The target was mouse B box and SPRY domain-containing protein (Bspry): SPLLTQLWAASVLGSLSGVEEVLIDERTVSPLLHLSEDRRTLTFIAKKSKVCSDEPERFDHWPNALAATAFQTGLHAWIVNVKHSCAYKVGVASDQLPRKGSGNDCRLGHNAFSWVFSRYDQEFCFSHNGYHEPLPLLRCPAQLGMLLDLQAGELVFYEPASGTVLHIHRASFPQVLFPVFAVADQLISIVRGPLAT

The starting binder, and first template, was a nanobody: EVQLVESGGGVVQPGGSLRLSCAASGFTFSSYAMYWYRQAAGIERELIASIYSGGSTNYVDSVKGRFTISRDNSENTMYLQMNSLRAEDTGLYYCASRDIYKGWTTEYDFDYWGQGTLVTVSS

A model of the two together, with the target as the first chain:
Amino acid sequence: SPLLTQLWAASVLGSLSGVEEVLIDERTVSPLLHLSEDRRTLTFIAKKSKVCSDEPERFDHWPNALAATAFQTGLHAWIVNVKHSCAYKVGVASDQLPRKGSGNDCRLGHNAFSWVFSRYDQEFCFSHNGYHEPLPLLRCPAQLGMLLDLQAGELVFYEPASGTVLHIHRASFPQVLFPVFAVADQLISIVRGPLAT
Amino acid sequence: EVQLVESGGGVVQPGGSLRLSCAASGFTFSSYAMYWYRQAAGIERELIASIYSGGSTNYVDSVKGRFTISRDNSENTMYLQMNSLRAEDTGLYYCASRDIYKGWTTEYDFDYWGQGTLVTVSS
């Protein structure tokens, strides 16, 4: 039940000593993005970089990137600092997500291979398979936490500072999921856990 | 035809102020996100400020607190108020527009650019 999941997520978040170390896979990074040396920060550069190699895994149109680590079982959590961007998407994607072209198959939230929380301006949505569920948030989160429970088939978006659950999505997820990111204004950064030094 | 025309650039002493304007035509201004970029010699263009149709604004850290982006939809004009100018603010300032209708929910996404207006901060 959604209420039970919310209570469980709050309990798990209170007991977690840290979140997973998620790093971005440089080979996937769109030429519209610059990836920091520590592989945690994606900065939108608005003009395709000429230094990006032509990798099969690289998104070539949408400003997307995937994490290097895939999840297949279990419970996983990661946090993204989103306070500097008014235009982003964060969530999970299947390994089957196409990388090339301007079509909806590569556009996060517009296909069966991606599940994302998105912001544009003052609008927030959860999107999957072309369905866009508006999220009437009272304020813009500075950080966005994701909790993926592959056994229960749940993806939870939460605000780490308050523990507030922003959205829960239940699905039969494919076997392999990657954290996925898009940014079209300024930057977003994957946050190290509170116990990481 | 879409046109973006910057004005208001000039020479100013460190600590001074300038107000840049970007006059837009050829599209429904109120529905577009608008941007200021700058380009210093030998450096790629950088996004320094953005203003969305719903009023959200964003700034790169180096100008935050010193620069203010605004828009007047009745005049189809975007502005950049630049205070406490520094030598490193010297460069060509470009306005740009993007039709990101309903953000990420449409296929439509393209950029238009102005010609640039020069800002020189000299001591």
């Amino acid at each position: 039940s959604p209420l039970l999941t919310q209570l469980w997520a709050a309990s798990v978040l209170g007991s977690l000593s840290g979140v997973e170390e998620v790093l971005i896979d440089e080979r996937t990074v769109s030429p519209l993005l610059h990836l920091s040396e520590d592989r945690r920060t994606l900065t939108f550069i608005a003009k395709k970089s000429k230094v990006c190699s032509d990798e099969p895994e690289r998104f070539d149109h949408w400003p997307n990137a995937l994490a290097a680590t895939a999840f297949q079982t279990g419970l996983h959590a990661w946090i993204v600092n989103v306070k500097h961007s008014c235009a982003y998407k964060v969530g999970v994607a299947s390994d089957q997500l196409p990388r090339k072209g301007s079509g909806n198959d590569c556009r996060l939230g517009h296909n069966a291979f991606s599940w994302v929380f998105s912001r544009y301006d003052q609008e927030f949505c959860f999107s999957h398979n072309g369905y866009h569920e508006p999220l009437p948030l009272l304020r813009c989160p500075a950080q966005l936490g994701m909790l993926l429970d592959l056994q229960a088939g749940e993806l939870v978006f939460y605000e780490p500072a308050s523990g507030t659950v922003l959205h829960i999505h239940r699905a039969s997820f494919p076997q392999v999921l990657f954290p996925v990111f898009a940014v079209a204004d300024q930057l977003i950064s994957i946050v190290r856990g509170p116990l990481a030094t | 035809e879409v046109q973006l025309v910057e004005s208001g650039g000039g020479v100013v002493q460190p600590g001074g102020s300038l107000r840049l304007s970007c006059a837009a035509s050829g599209f429904t201004f109120s529905s577009y996100a608008m941007y200021w970029y700058r380009q210093a010699a030998g450096i790629e263009r950088e996004l320094i400020a953005s203003i969305y149709s719903g009023g959200s604004t964003n700034y790169v850290d180096s100008v935050k607190g010193r620069f203010t982006i605004s828009r007047d939809n009745s005049e189809n004009t975007m502005y950049l108020q630049m205070n406490s100018l520094r030598a490193e603010d010297t460069g060509l300032y470009y306005c740009a527009s993007r039709d990101i209708y309903k953000g990420w929910t449409t296929e439509y996404d393209f950029d238009y650019w102005g010609q640039g207006t020069l800002v020189t901060v000299s001591s």

At the site, the binder's CDR2 loop hydrogen-bonded to target Asp121 and Asp185, while its CDR3 loop set Trp104 into a pocket formed by target Pro63, Ala87, Tyr88, Lys89, Tyr120 and Ala184. All structures and binding effects described here were computed, not measured.

The first step put glutamate in place of Lys102, leucine in place of Thr106 and tyrosine in place of Phe110. The predicted interaction was essentially unaffected, so the template stayed. Glu102 formed a salt bridge with target Arg107, but position 106 lost its backbone hydrogen bond to that arginine, perhaps cancelling the gain. Neither ring at 110 made steady contact.

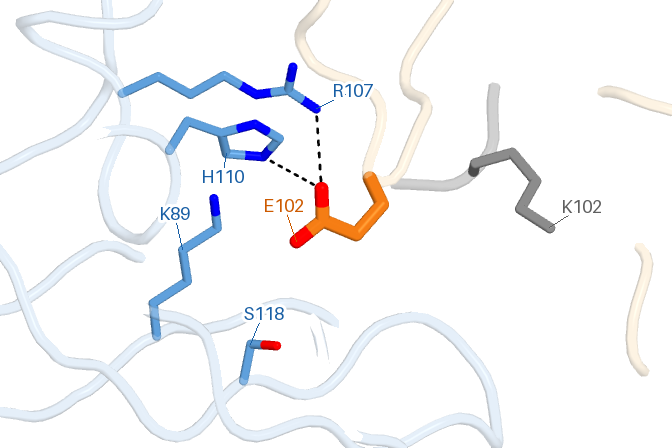
Glutamate (new, orange) in place of Lys102 (old, gray), with target Lys89, Arg107 and His110 (blue). In every panel, a dashed line is a polar contact in that particular model; the description keeps to bonds found in a majority of the models.

Next came serine in place of Thr105 and leucine in place of Thr106. The predicted affinity far exceeded the template's, and this variant replaced it. Thr105 had only grazed the target, whereas Ser105 rested against target Trp62. The backbone hydrogen bond at 106 moved from target Arg107 to His61, and binder Leu47 gained one to target Gln186. The loop may have settled more comfortably, though neither swap could be credited alone.

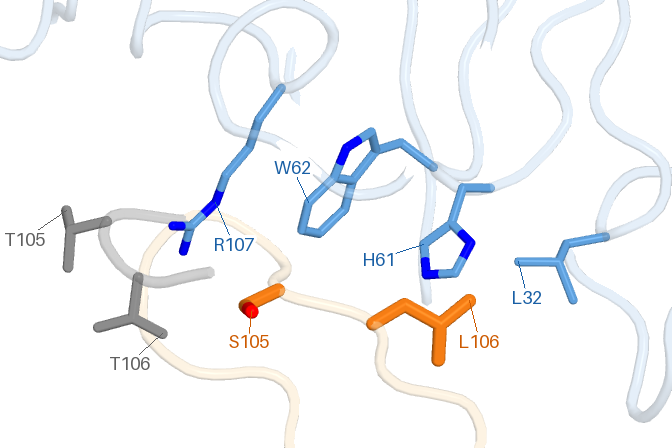
Serine and leucine in place of Thr105 and Thr106, with target His61, Trp62 and Arg107.

Isoleucine in place of Ala33, with arginine in place of Leu106, greatly destabilized the modelled complex. Ile33 leaned on target Tyr120, which alanine had hardly reached. Arg106 kept a bond to target His61 and added one to Asp60, but brought its positive charge near target Lys48. The binder shifted, losing framework contacts with target Ala46 and Gln186. Repulsion and displacement plausibly outweighed the gains.

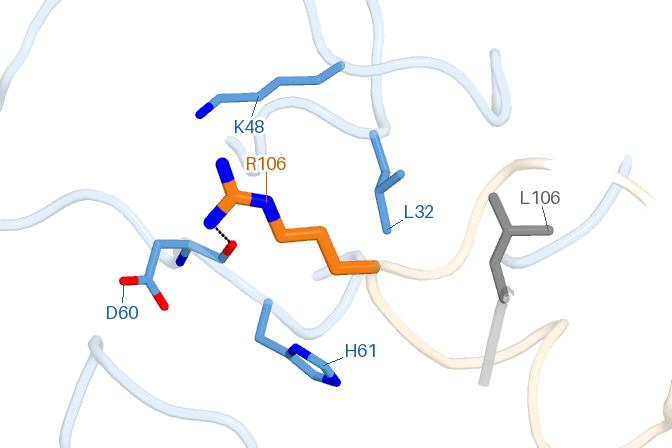
Arginine in place of Leu106, with target Lys48, Asp60 and His61.

With tyrosine in place of Arg98, glutamate in place of Lys102 and threonine in place of Leu106, predicted affinity turned out higher, and all three entered the template. Position 98 traded a hydrogen bond to the backbone of target Ala46 for packing against Phe44 and Ala46, a nonpolar patch suited to a ring. Position 102 exchanged a backbone bond to target Arg107 for a salt bridge with Lys89 and contact with Tyr120. These gains apparently covered the loss of the bond between position 106 and target His61.

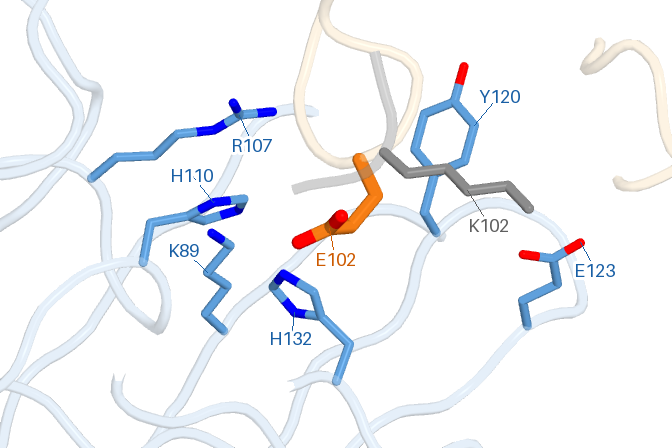
Glutamate in place of Lys102, with target Lys89, Arg107 and Tyr120.

Arginine in place of Tyr98, tyrosine in place of Ile100 and threonine in place of Ser105 severely compromised predicted affinity. Arg98 still touched target Phe44 and bonded to the backbone of Ala184, but let go of Ala46. Tyr100 retained isoleucine's contact with target Tyr120 but not with Ala184, so the larger ring may have fitted poorly. Position 105 stayed unengaged.

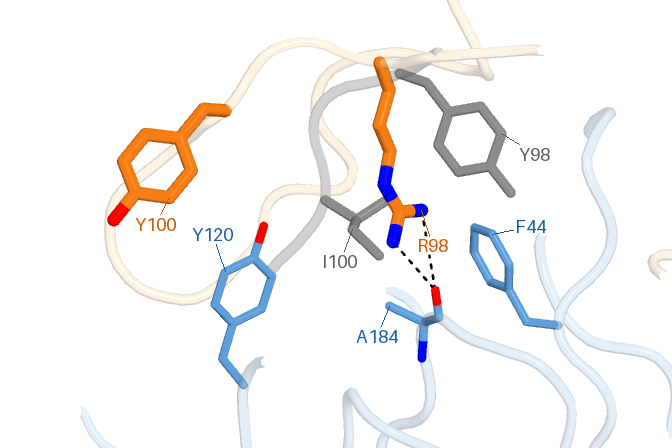
Arginine and tyrosine in place of Tyr98 and Ile100, with target Phe44, Tyr120 and Ala184.

Another step combined arginine in place of Tyr98, proline in place of Tyr101 and threonine in place of Ser105. The predicted interaction suffered. The binder shifted, position 101 moved from target Lys89 to Tyr120, and Thr105 picked up target His61 and Trp62. Arg98, however, lacked tyrosine's hold on target Phe44 and Ala46, and proline's rigid backbone may also have constrained the loop.

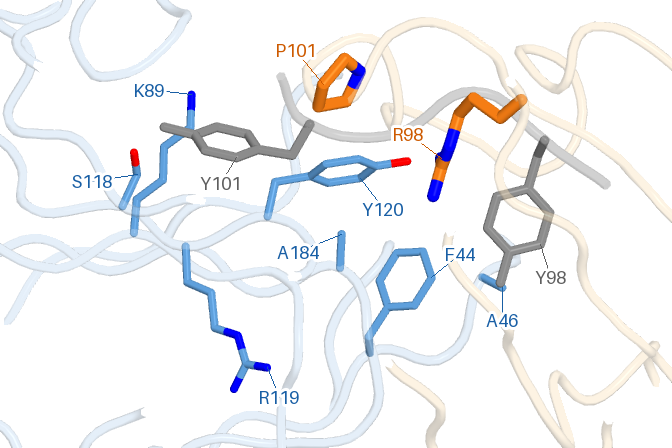
Arginine and proline in place of Tyr98 and Tyr101, with target Phe44, Ala46, Lys89 and Tyr120.

With arginine in place of both Tyr98 and Glu102, and threonine in place of Ser105, computed affinity trailed far behind the template's. Arg98 stayed against target Phe44, and Thr105 merely brushed target Arg107. The salt bridge at 102 switched from target Lys89 to Glu123. That may have been a poor trade, since it introduced positive charge near a basic part of the target.

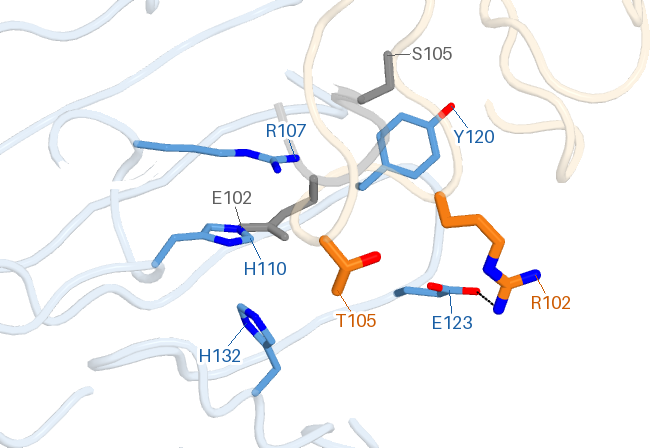
Arginine and threonine in place of Glu102 and Ser105, with target Arg107, Tyr120 and Glu123.

Arginine in place of Tyr98, threonine in place of Ser105 and proline in place of Glu107 were predicted to destabilize the complex greatly. The binder could not be placed reliably, so contacts offered no explanation.

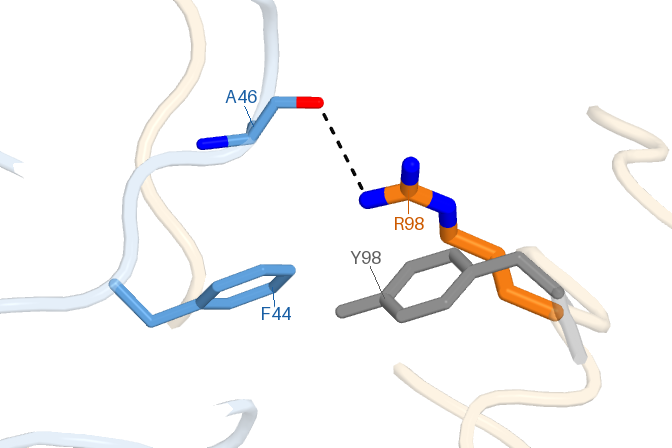
Arginine in place of Tyr98, with target Phe44 and Ala46.

With arginine in place of Tyr98 and leucine in place of Thr106, expected affinity came out lower. Neither residue at 106 made steady contact, while position 98 kept target Phe44 but lost Ala46. That lost packing was a plausible cause, though it was not tested separately.

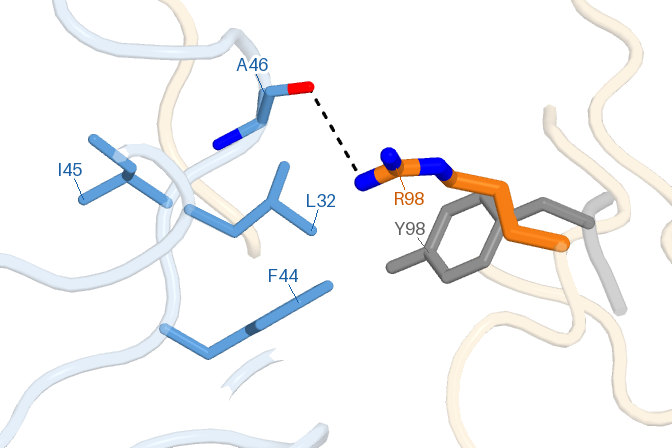
Arginine in place of Tyr98, with target Leu32, Phe44, Ile45 and Ala46.

The next step put arginine in place of Tyr98, threonine in place of both Ile100 and Glu107, aspartate in place of Ser105 and phenylalanine in place of Thr106. Together the swaps boosted predicted affinity, giving a new template. The binder shifted, and two previously idle positions engaged. Asp105 formed salt bridges with target Lys89 and Arg107 and a hydrogen bond with His110. Phe106 filled the pocket originally held by binder Trp104, which now lay against target His110, Glu123, Cys125 and His132.

Arg98 gave up target Ala46 but kept Phe44 and bonded to the backbone of Ala184. Thr100 retained target Tyr120, and Thr107 skimmed target Trp62. Pairing an acid with the basic patch while seating two aromatic side chains probably helped, but no single swap was isolated.

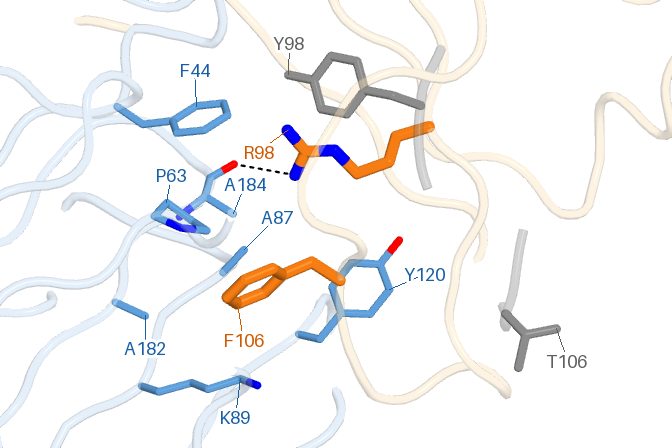
Arginine and phenylalanine in place of Tyr98 and Thr106, with target Phe44, Pro63, Lys89, Tyr120 and Ala184.

Histidine in place of Trp104, with tryptophan in place of Phe106, left the predicted interaction about the same. The larger ring at 106 additionally reached target Trp62 and Ala182, while the smaller one at 104 lost target His110 and Glu123. Binder Arg98 and Phe110 also left target Phe44, so gains and losses seemed to balance.

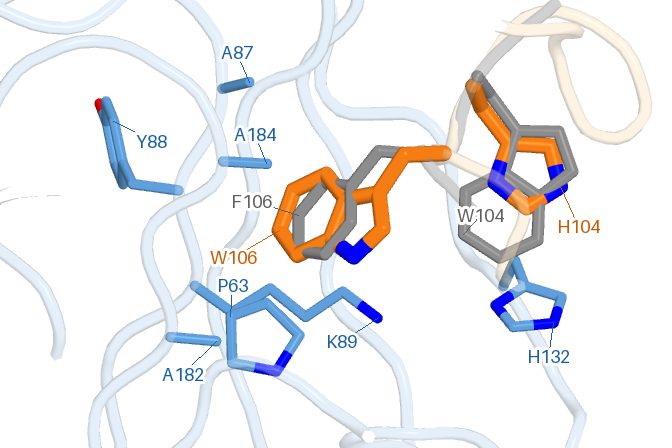
Histidine and tryptophan in place of Trp104 and Phe106, with target Pro63, Tyr88, His132 and Ala182.

With asparagine in place of Tyr32, isoleucine in place of Asp99 and tryptophan in place of Phe106, modelled affinity fell short of the template's. Neither Asn32 nor Ile99 made steady contact. Trp106 gained target Trp62 and Ala182 but lost Pro63, and binder Arg98, Thr100 and Tyr101 each lost a contact, suggesting a disturbed loop.

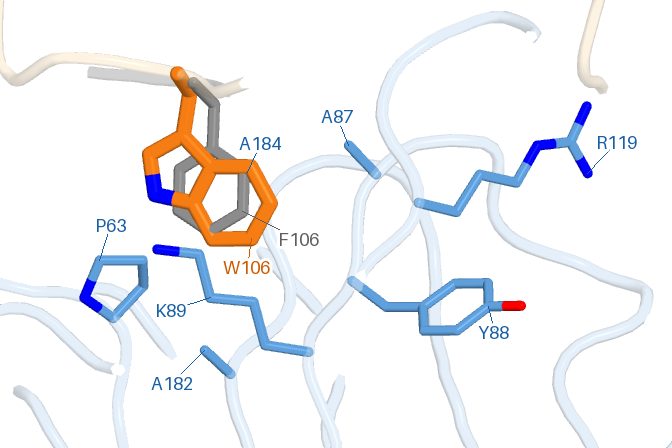
Tryptophan in place of Phe106, with target Pro63, Tyr88, Lys89 and Ala182.

On their own, asparagine in place of Tyr32 and isoleucine in place of Asp99 slightly destabilized the computed complex. Asp99 had only brushed target Tyr120, and neither new residue engaged the target. Binder Thr100 again lost its contact with Tyr120, hinting at an indirect effect on loop shape.

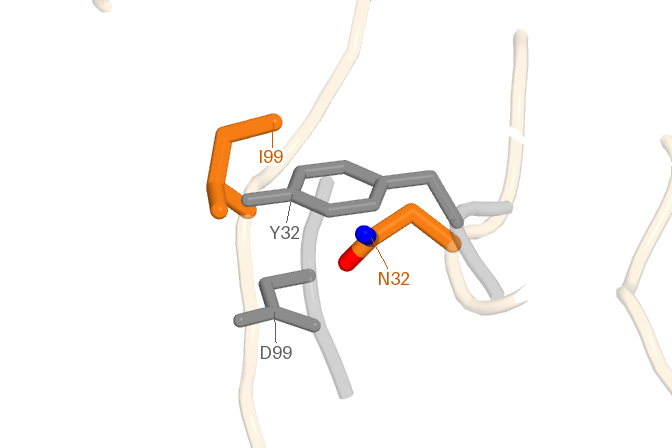
Asparagine and isoleucine in place of Tyr32 and Asp99, with no target residue near enough to draw.

With only histidine in place of Trp104, predicted affinity turned out slightly lower. Broad packing across target His110, Glu123, Cys125 and His132 gave way to a hydrogen bond with Glu123, which apparently did not quite replace the larger ring's surface.

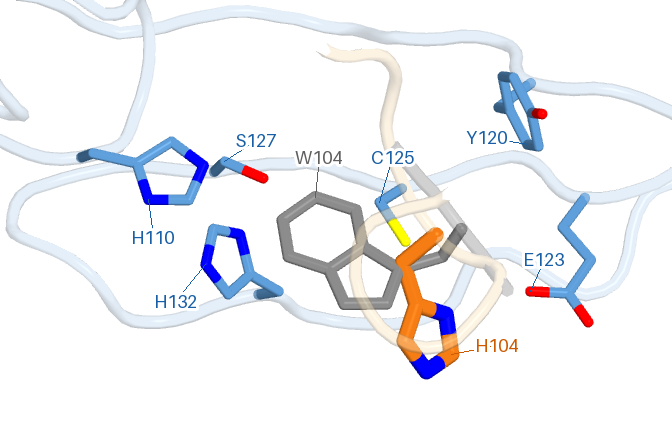
Histidine in place of Trp104, with target His110, Glu123, Cys125 and His132.

The best design was therefore the template from the tenth step. It differed from the start by Thr100, Glu102, Asp105, Phe106 and Thr107, and was predicted to bind far better, with a confidently modelled interface.

Its sequence was: EVQLVESGGGVVQPGGSLRLSCAASGFTFSSYAMYWYRQAAGIERELIASIYSGGSTNYVDSVKGRFTISRDNSENTMYLQMNSLRAEDTGLYYCASRDTYEGWDFTYDFDYWGQGTLVTVSS

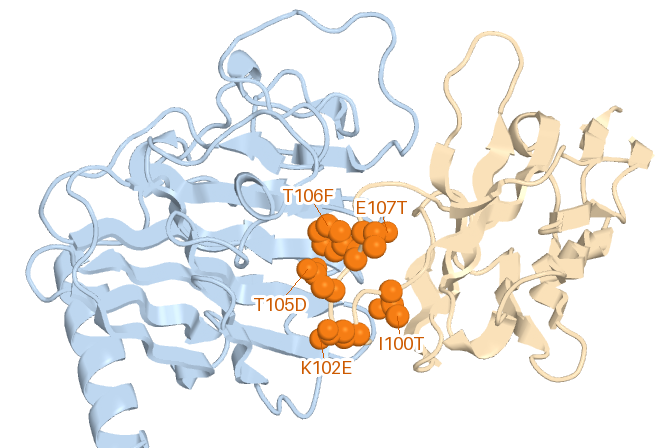
The final complex, with the target pale blue, the binder pale orange and side chains that differ from the start as orange spheres.

Overall, the predictions favored a binder with an aromatic side chain at 106 for the pocket beside target Tyr120, an acid at 105 for target Lys89 and Arg107, and, by a small margin, tryptophan over histidine at 104. Binder Ser50, Tyr52, Ser56 and Asn58 supplied polar groups for target Asp121 and Asp185. Position 98 covered target Phe44 as either tyrosine or arginine, although returning to arginine accompanied a gain only in the remodelled loop.

The predictions disfavored combinations that placed arginine at binder positions 102 or 106, proline at 101 or 107, or tyrosine at 100, or that replaced Tyr32 and Asp99. Because those swaps came in groups, each remained a suspect rather than a demonstrated cause.